Side-chain swaps in a minibinder against SmbP

The starting design is a 90-residue minibinder that lies against a helical face of the bacterial metal-binding protein SmbP. Its second helix supplies most of the contacts, and its first helix touches one edge of the site. All structures and effects described here come from computer modelling, not from measurement.

Target sequence: MFHGKDGDAEALLEHAEDALQHALKGGTDNPHVEEGISHLKEAIEHGKAGHADVATKHAETAVMHLSQGMKVR

Starting binder sequence: SSKEKRRRAFRKLLREARENIERLKEILERRRRRRGERESEEEEEERELFMAQADLYKAILRQYSEDPEFREQAEEIIREFDRLLEELEQ

The predicted pose of the binder on its target:
């Protein structure tokens, strides 16, 4: 039997997978993007395992690394 | 304390999210200035990744908005992302 907040975890999982595909398609050797990719993979793995809090923490870390690596100026 | 750590994480998340918002605004301005000129492949990939990050920020912030302490600021940023993503998808 499952409940309630699974929709939020499913949305986070979907968006983490989307971000991962785009980051991989970019083909960058930027260390921050590589670290972001690593955390996206962890977020996806934990999200699929039902560990929503852990997945969210990895997603938080991932977006911070991706943001650092994507500075364009 | 655990709650204090969460407050610090939330403040950092807001700063990073606002930076992502500024990047999306710059992409929108560039698009408007170019008046139909095509994006390069590199520009397209950058835009797609910032948009995917924006969706991810929204999902993370929705979880923070479950706590009344964070709700107003989290929802404000989510609305800003919604507005920008809608414009970029046109």
């Amino acid at each position: 039997m499952f409940h309630g907040k699974d929709g939020d975890a499913e949305a986070l999982l979907e968006h983490a997978e989307d971000a991962l595909q785009h980051a991989l398609k970019g083909g960058t050797d930027n260390p921050h993007v590589e670290e972001g990719i690593s955390h996206l993979k962890e977020a996806i793995e934990h999200g699929k395992a039902g560990h929503a809090d852990v997945a969210t923490k990895h997603a938080e870390t991932a977006v911070m690394h991706l943001s650092q690596g994507m500075k364009v100026r | 304390s655990s709650k204090e750590k969460r407050r610090r994480a939330f403040r950092k998340l807001l700063r990073e999210a606002r930076e992502n918002i500024e990047r999306l605004k710059e992409i929108l301005e560039r698009r408007r200035r170019r008046r139909g000129e095509r994006e390069s492949e590199e520009e397209e990939e950058e835009r797609e990744l910032f948009m995917a990050q924006a969706d991810l920020y929204k999902a993370i912030l929705r979880q923070y908005s479950e706590d009344p302490e964070f709700r107003e600021q989290a929802e404000e940023i989510i609305r800003e992302f919604d507005r920008l993503l809608e414009e970029l998808e046109q």

Along the second helix, binder Leu49, Phe50, Ala52, Leu56 and Ile60 cover a largely nonpolar strip that includes target Ala16, Ala19, Ala23, Val63 and Met70. Polar contacts flank it, with binder Glu45 paired to target Lys25 and binder Tyr64 hydrogen-bonded to target Glu60. Every swap is made in the binder, and each mutant is built on and compared with the current lead, initially the starting design.

Tyr57Trp enlarges an aromatic residue that rests on target Val63. Introduced into the binder, it gives a predicted affinity that is conserved, and the lead is unchanged. The tryptophan still covers Val63, which suggests that either ring can do this job.

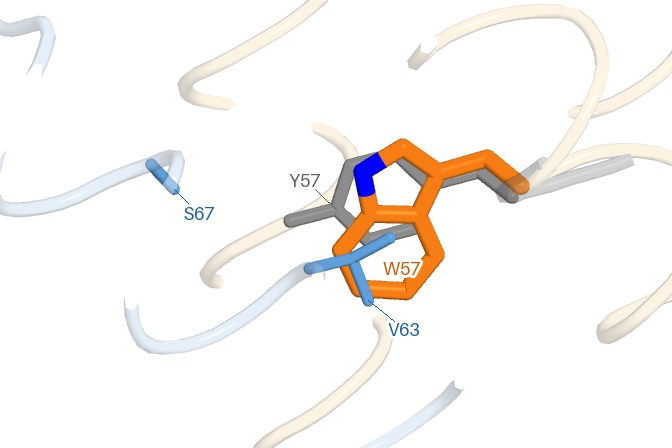
Tyr57Trp beside target Val63 and Ser67, with the old side chain in gray, the new one in orange and target residues in blue. These views use one predicted model apiece and draw its polar contacts as dashes; the discussion ignores those that don't recur across predictions.

Leu56Arg replaces a leucine nestled among target His15, Ala16, Ala59 and Val63. The modelled interface after this swap is far less stable, and no reliable binding arrangement emerges. A long, charged side chain probably cannot be buried in this mostly nonpolar hollow.

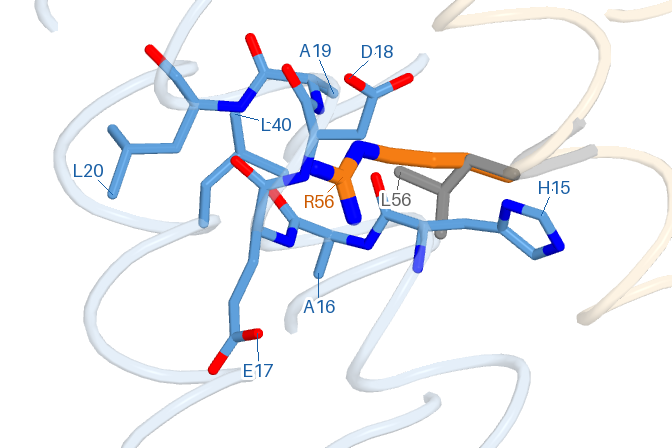
Leu56Arg overlaid on the earlier design's pose, near target His15, Ala16, Asp18, Ala19 and Leu40.

Lys12Asp/Glu46Phe changes residues that touch target Met64 and Val72, respectively. Against the target, this mutant is predicted to perform far worse than the current lead. It has no dependable pose, so contacts cannot explain the loss, and either the charge reversal or the added ring could be responsible.

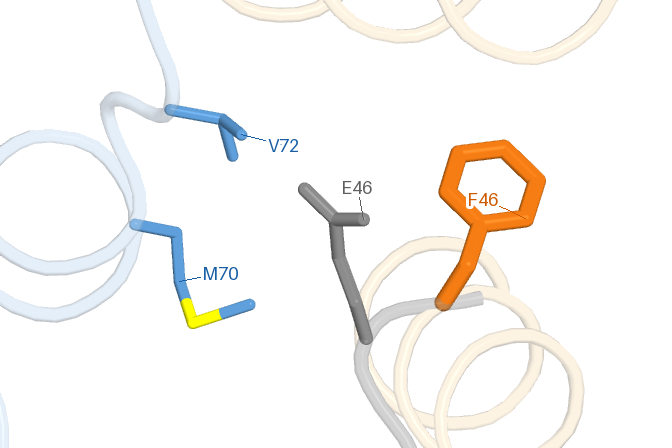
Glu46Phe overlaid on the earlier design's pose, near target Met70 and Val72.

Gln53Met/Arg62Lys alters a glutamine lying against target Leu66 and an arginine with no persistent partner on the target. Taken together, the swaps appear to favor predicted binding strongly, and this mutant becomes the current lead. Binder Met53 reaches target Ser67 as well as Leu66, and binder Lys62 forms a salt bridge with target Asp8, although binder Glu66 loses its bridge to target Lys5. Better nonpolar packing and the new charge pair are both plausible contributors, but this comparison cannot separate them.

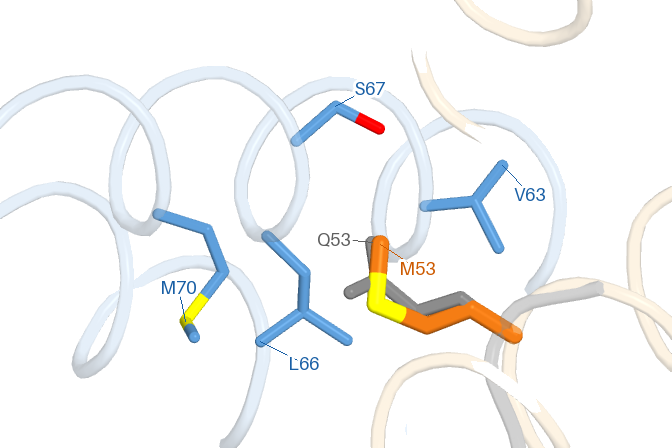
Gln53Met with target Val63, Leu66, Ser67 and Met70.

Glu19Gln removes the charge from a residue that, in the new lead, forms a salt bridge with target Lys71. The computed affinity is conserved, and the swap is not kept. The glutamine hydrogen-bonds to the same lysine, so a neutral partner seems sufficient.

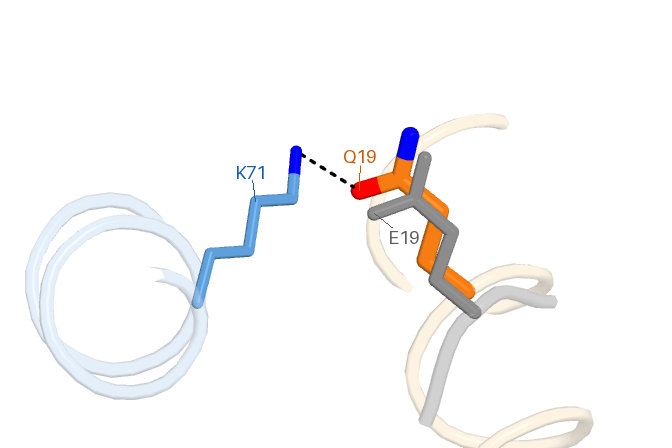
Glu19Gln with target Lys71.

Leu13Tyr puts a ring where the leucine only grazes target Glu60, Val63 and Met64. The modelled interface is less stable than that of the current lead. The tyrosine contacts Met64 and hydrogen-bonds to Glu60, but binder Tyr64 loses its own hold on that glutamate, and binder Ile60 parts from target Ala59. The new ring may therefore displace useful contacts in making its own.

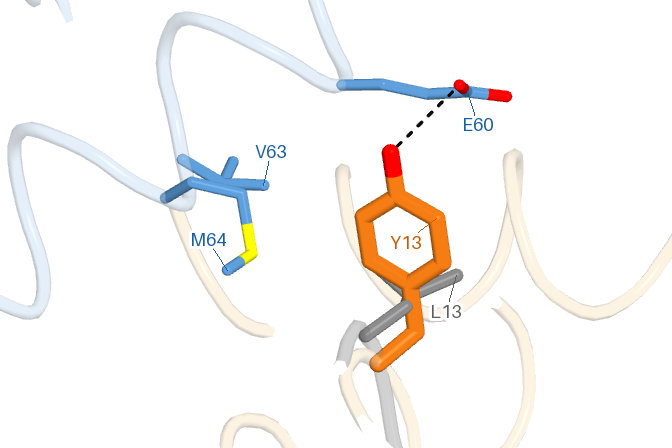
Leu13Tyr with target Glu60, Val63 and Met64.

Phe50Lys exchanges the ring resting on target Met70 for a charged chain. This mutant is predicted to perform far worse than the current lead. The binder adopts a different pose, in which the lysine merely brushes target Leu24. The contact between phenylalanine and methionine likely helps to anchor this end of the helix.

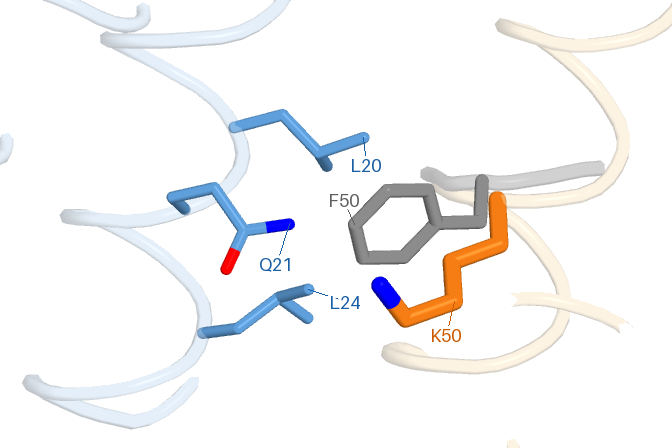
Phe50Lys near target Leu20, Gln21 and Leu24, with the earlier binder overlaid on the mutant's pose.

Leu13Gln/Leu56Met changes the lightly engaged leucine of the first helix along with the one set against target His15, Ala16 and Val63. The pair appears neutral for predicted binding and is not carried forward. Binder Gln13 leans on target Glu60, while binder Met56 keeps the old contacts and extends to target Leu12, Leu40 and Ala59. Elsewhere, binder Glu16 loses a salt bridge to target Lys71 and binder Tyr57 a hydrogen bond to target Ser67. The hollow seems to accept a flexible nonpolar chain, though gains and losses may cancel.

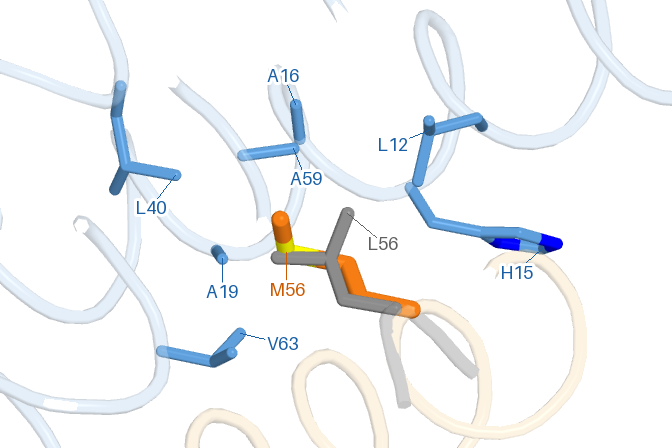
Leu56Met among target Leu12, His15, Ala16, Leu40, Ala59 and Val63.

Leu13Met offers a more flexible chain at the position skimming target Glu60, Val63 and Met64. The expected affinity is conserved, and the lead stands. The methionine settles against Glu60, and it may fit more easily than tyrosine because it can bend around its neighbors.

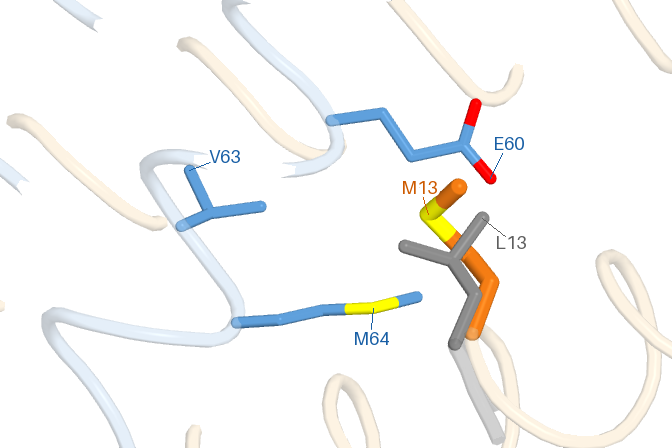
Leu13Met with target Glu60, Val63 and Met64.

Ala52Gly deletes the methyl group that sits against target Asp18 and Ala19. The predicted interface is much less stable. The glycine retains only a glancing contact with Asp18, and extra contacts from binder Leu56 do not compensate. The swap probably leaves a gap at a close-fitting spot, and glycine may also weaken the helix.

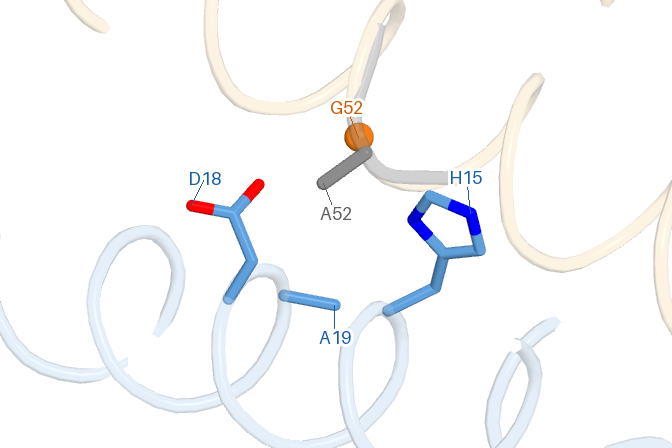
Ala52Gly with target His15, Asp18 and Ala19.

Glu46Gln neutralizes a residue that has no consistent target contact in the current lead. The mutant is computed to perform on par with that lead, which is retained. The glutamine touches target Met70, while binder Glu16 loses its bridge to target Lys71. The negative charge at binder position 46 seems dispensable.

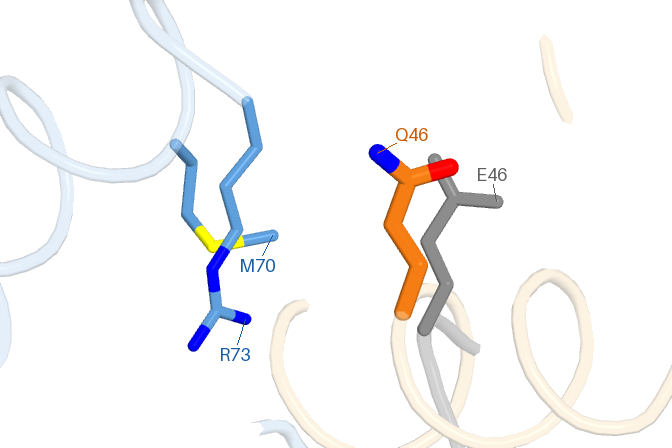
Glu46Gln with target Met70 and Arg73.

Leu13Tyr/Met53Tyr combines the earlier tyrosine swap near target Glu60 with another at the methionine covering target Leu66 and Ser67. Together they appear to disfavor predicted binding strongly. Binder Tyr13 hardly reaches Glu60, and binder Tyr53 leaves Leu66 to lie across target Val63, Ser67 and Met70. Binder Glu48 and Leu49 both lose target His22. The drop exceeds that of Leu13Tyr alone, hinting that a ring at position 53 is too bulky, although it is not tested separately.

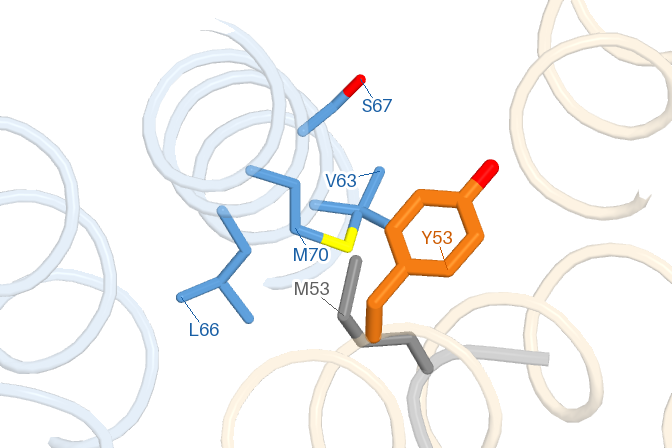
Met53Tyr with target Val63, Leu66, Ser67 and Met70.

Ala59Ile enlarges a small binder residue that touches target Leu12. The predicted affinity is improved, and this mutant becomes the current lead. The isoleucine covers target Ala11 as well as Leu12, probably filling nonpolar space that alanine leaves open. Binder Glu16 also gains a hydrogen bond to target Gln68, and binder Leu49 trades target His22 for Ala19.

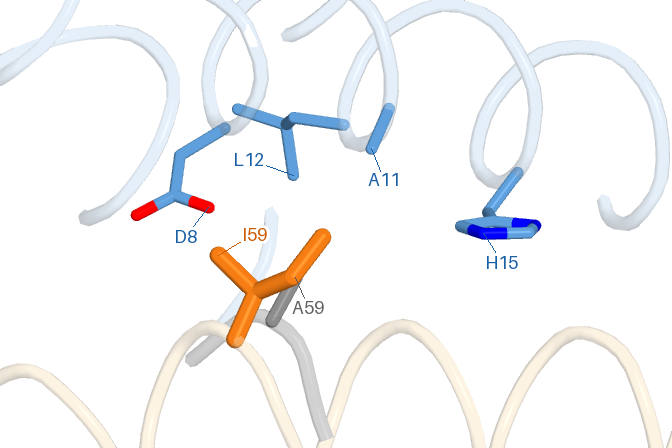
Ala59Ile with target Asp8, Ala11, Leu12 and His15.

Glu48Leu/Ile60Asn replaces a glutamate lying on target His22 and an isoleucine lying on target Ala59 and Glu60. The modelled interface is far less stable. Binder Leu48 spreads over target His22, Lys25 and Gly26, while binder Asn60 keeps only Glu60. The pose shifts, drawing the first helix off target Met64 and placing binder Asp55 near the like-charged target Asp18. That repulsion may contribute, but the loss cannot be assigned to either swap.

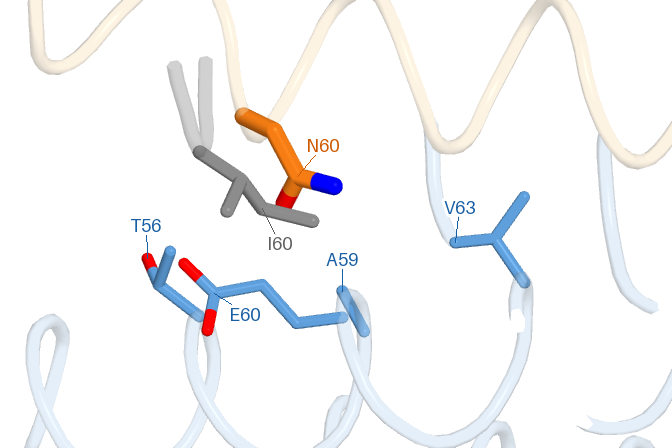
Ile60Asn with target Thr56, Ala59, Glu60 and Val63.

Glu19Met/Leu56Ile alters a glutamate now only loosely touching target Lys71 and the leucine contacting target Leu12, His15, Ala16 and Val63. This mutant is predicted to match the current lead and is not adopted. Binder Met19 lies along Lys71, and binder Ile56 exchanges target Ala16 for Ala59 while keeping the rest. As with methionine, the result suggests that nonpolar character matters more than exact shape at binder position 56.

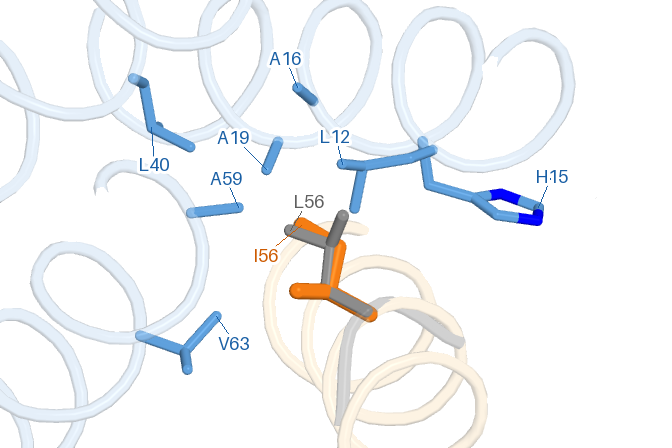
Leu56Ile among target Leu12, His15, Ala16, Ala59 and Val63.

Ile60Gln places a polar chain at the position facing target Ala59 and Glu60. Taken on its own, it appears neutral for predicted binding, so the isoleucine stays. The glutamine touches only Glu60, and the pose shifts, again separating the first helix from target Met64. New contacts from binder Glu46 to target Met70 and from binder Glu48 to target His22 and Lys25 may compensate. Neither a polar residue here nor the loss of Met64 therefore seems enough to explain the preceding asparagine mutant.

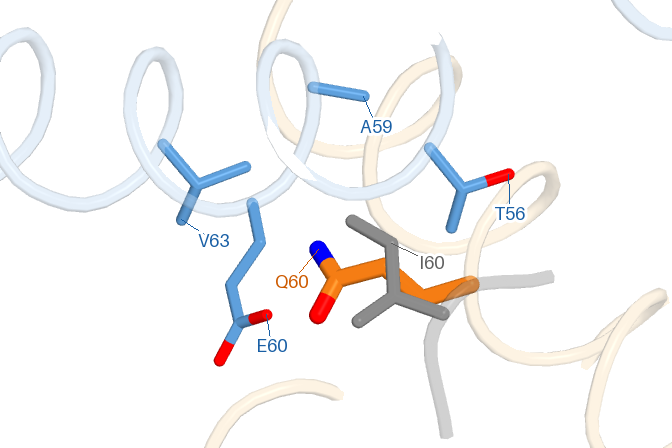
Ile60Gln with target Thr56, Ala59, Glu60 and Val63.

Glu45Val removes a residue that hydrogen-bonds to target His22 and forms a salt bridge with target Lys25. The computed affinity is conserved, and the lead is unchanged. Valine rests against both residues, suggesting that simple packing can stand in for these peripheral polar bonds.

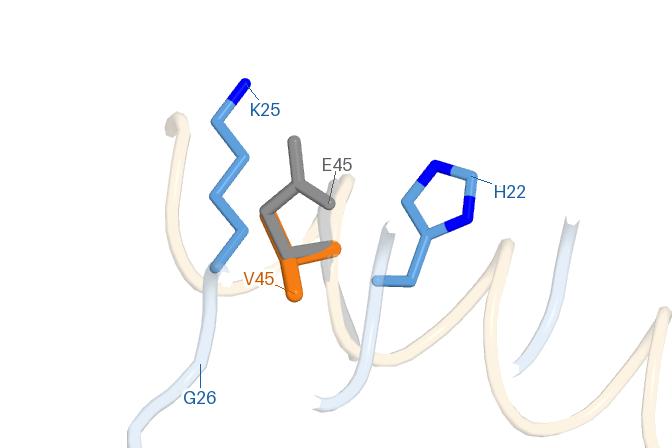
Glu45Val with target His22, Lys25 and Gly26.

Met53Gln/Asp55Ser restores the original glutamine at the position touching target Val63, Leu66 and Ser67, and shortens an aspartate that lies on target His15. The interface is plausibly as stable as before in the model, and the pair is not kept. Binder Gln53 holds the same partners, and binder Ser55 touches target Ala19. The pose shifts away from target Met64, with new contacts to target Gly27 and Met70. Methionine thus seems nonessential at position 53, though the serine could mask a cost.

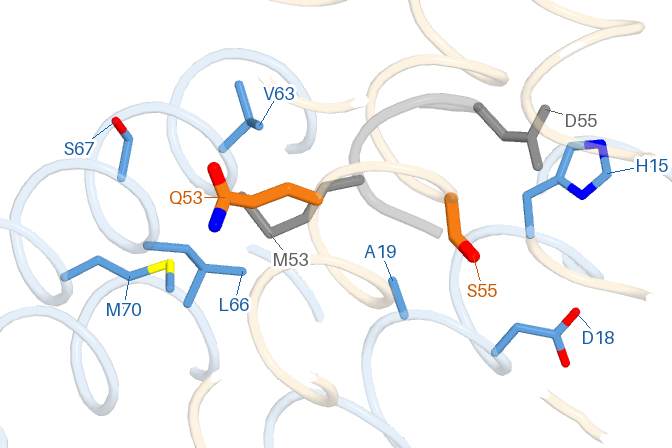
Met53Gln/Asp55Ser with target His15, Asp18, Ala19, Val63, Leu66, Ser67 and Met70.

The best design overall is Gln53Met/Arg62Lys/Ala59Ile. Its interface is modelled with confidence, and it is predicted to bind far better than the starting design.

Final binder sequence: SSKEKRRRAFRKLLREARENIERLKEILERRRRRRGERESEEEEEERELFMAMADLYKIILKQYSEDPEFREQAEEIIREFDRLLEELEQ

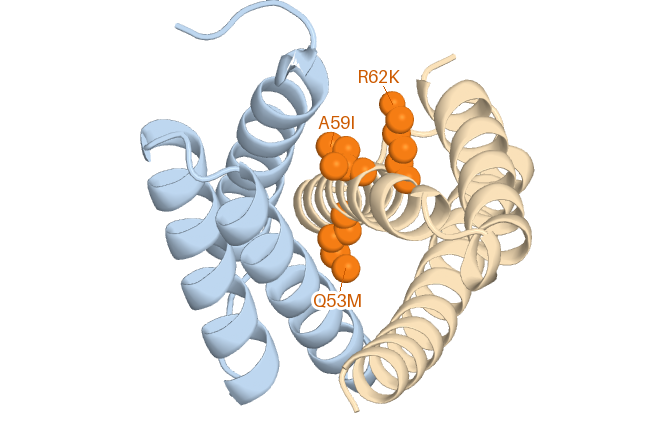
The final complex, with the target in pale blue, the binder in pale orange and the side chains that differ from the start as orange spheres.

Against SmbP, the predictions favor a helix that fits closely along the nonpolar strip. They favor phenylalanine at binder position 50 over target Met70, alanine at 52 against target Asp18 and Ala19, and leucine, methionine or isoleucine at 56 beside target His15 and Val63. Isoleucine at binder position 59 extends this packing across target Ala11 and Leu12. Methionine at 53, over target Leu66 and Ser67, and lysine at 62, opposite target Asp8, are favored as a pair, with their separate shares unresolved.

Binder positions 19, 45, 46, 57 and 60 tolerate some variation, and added contacts at the edges do not reliably improve predicted binding. The predictions argue against a positive charge at binder position 50 or 56, glycine at 52 and tyrosine at 13, especially alongside tyrosine at 53. They also disfavor the combinations Lys12Asp/Glu46Phe and Glu48Leu/Ile60Asn, without showing which swap in each is responsible.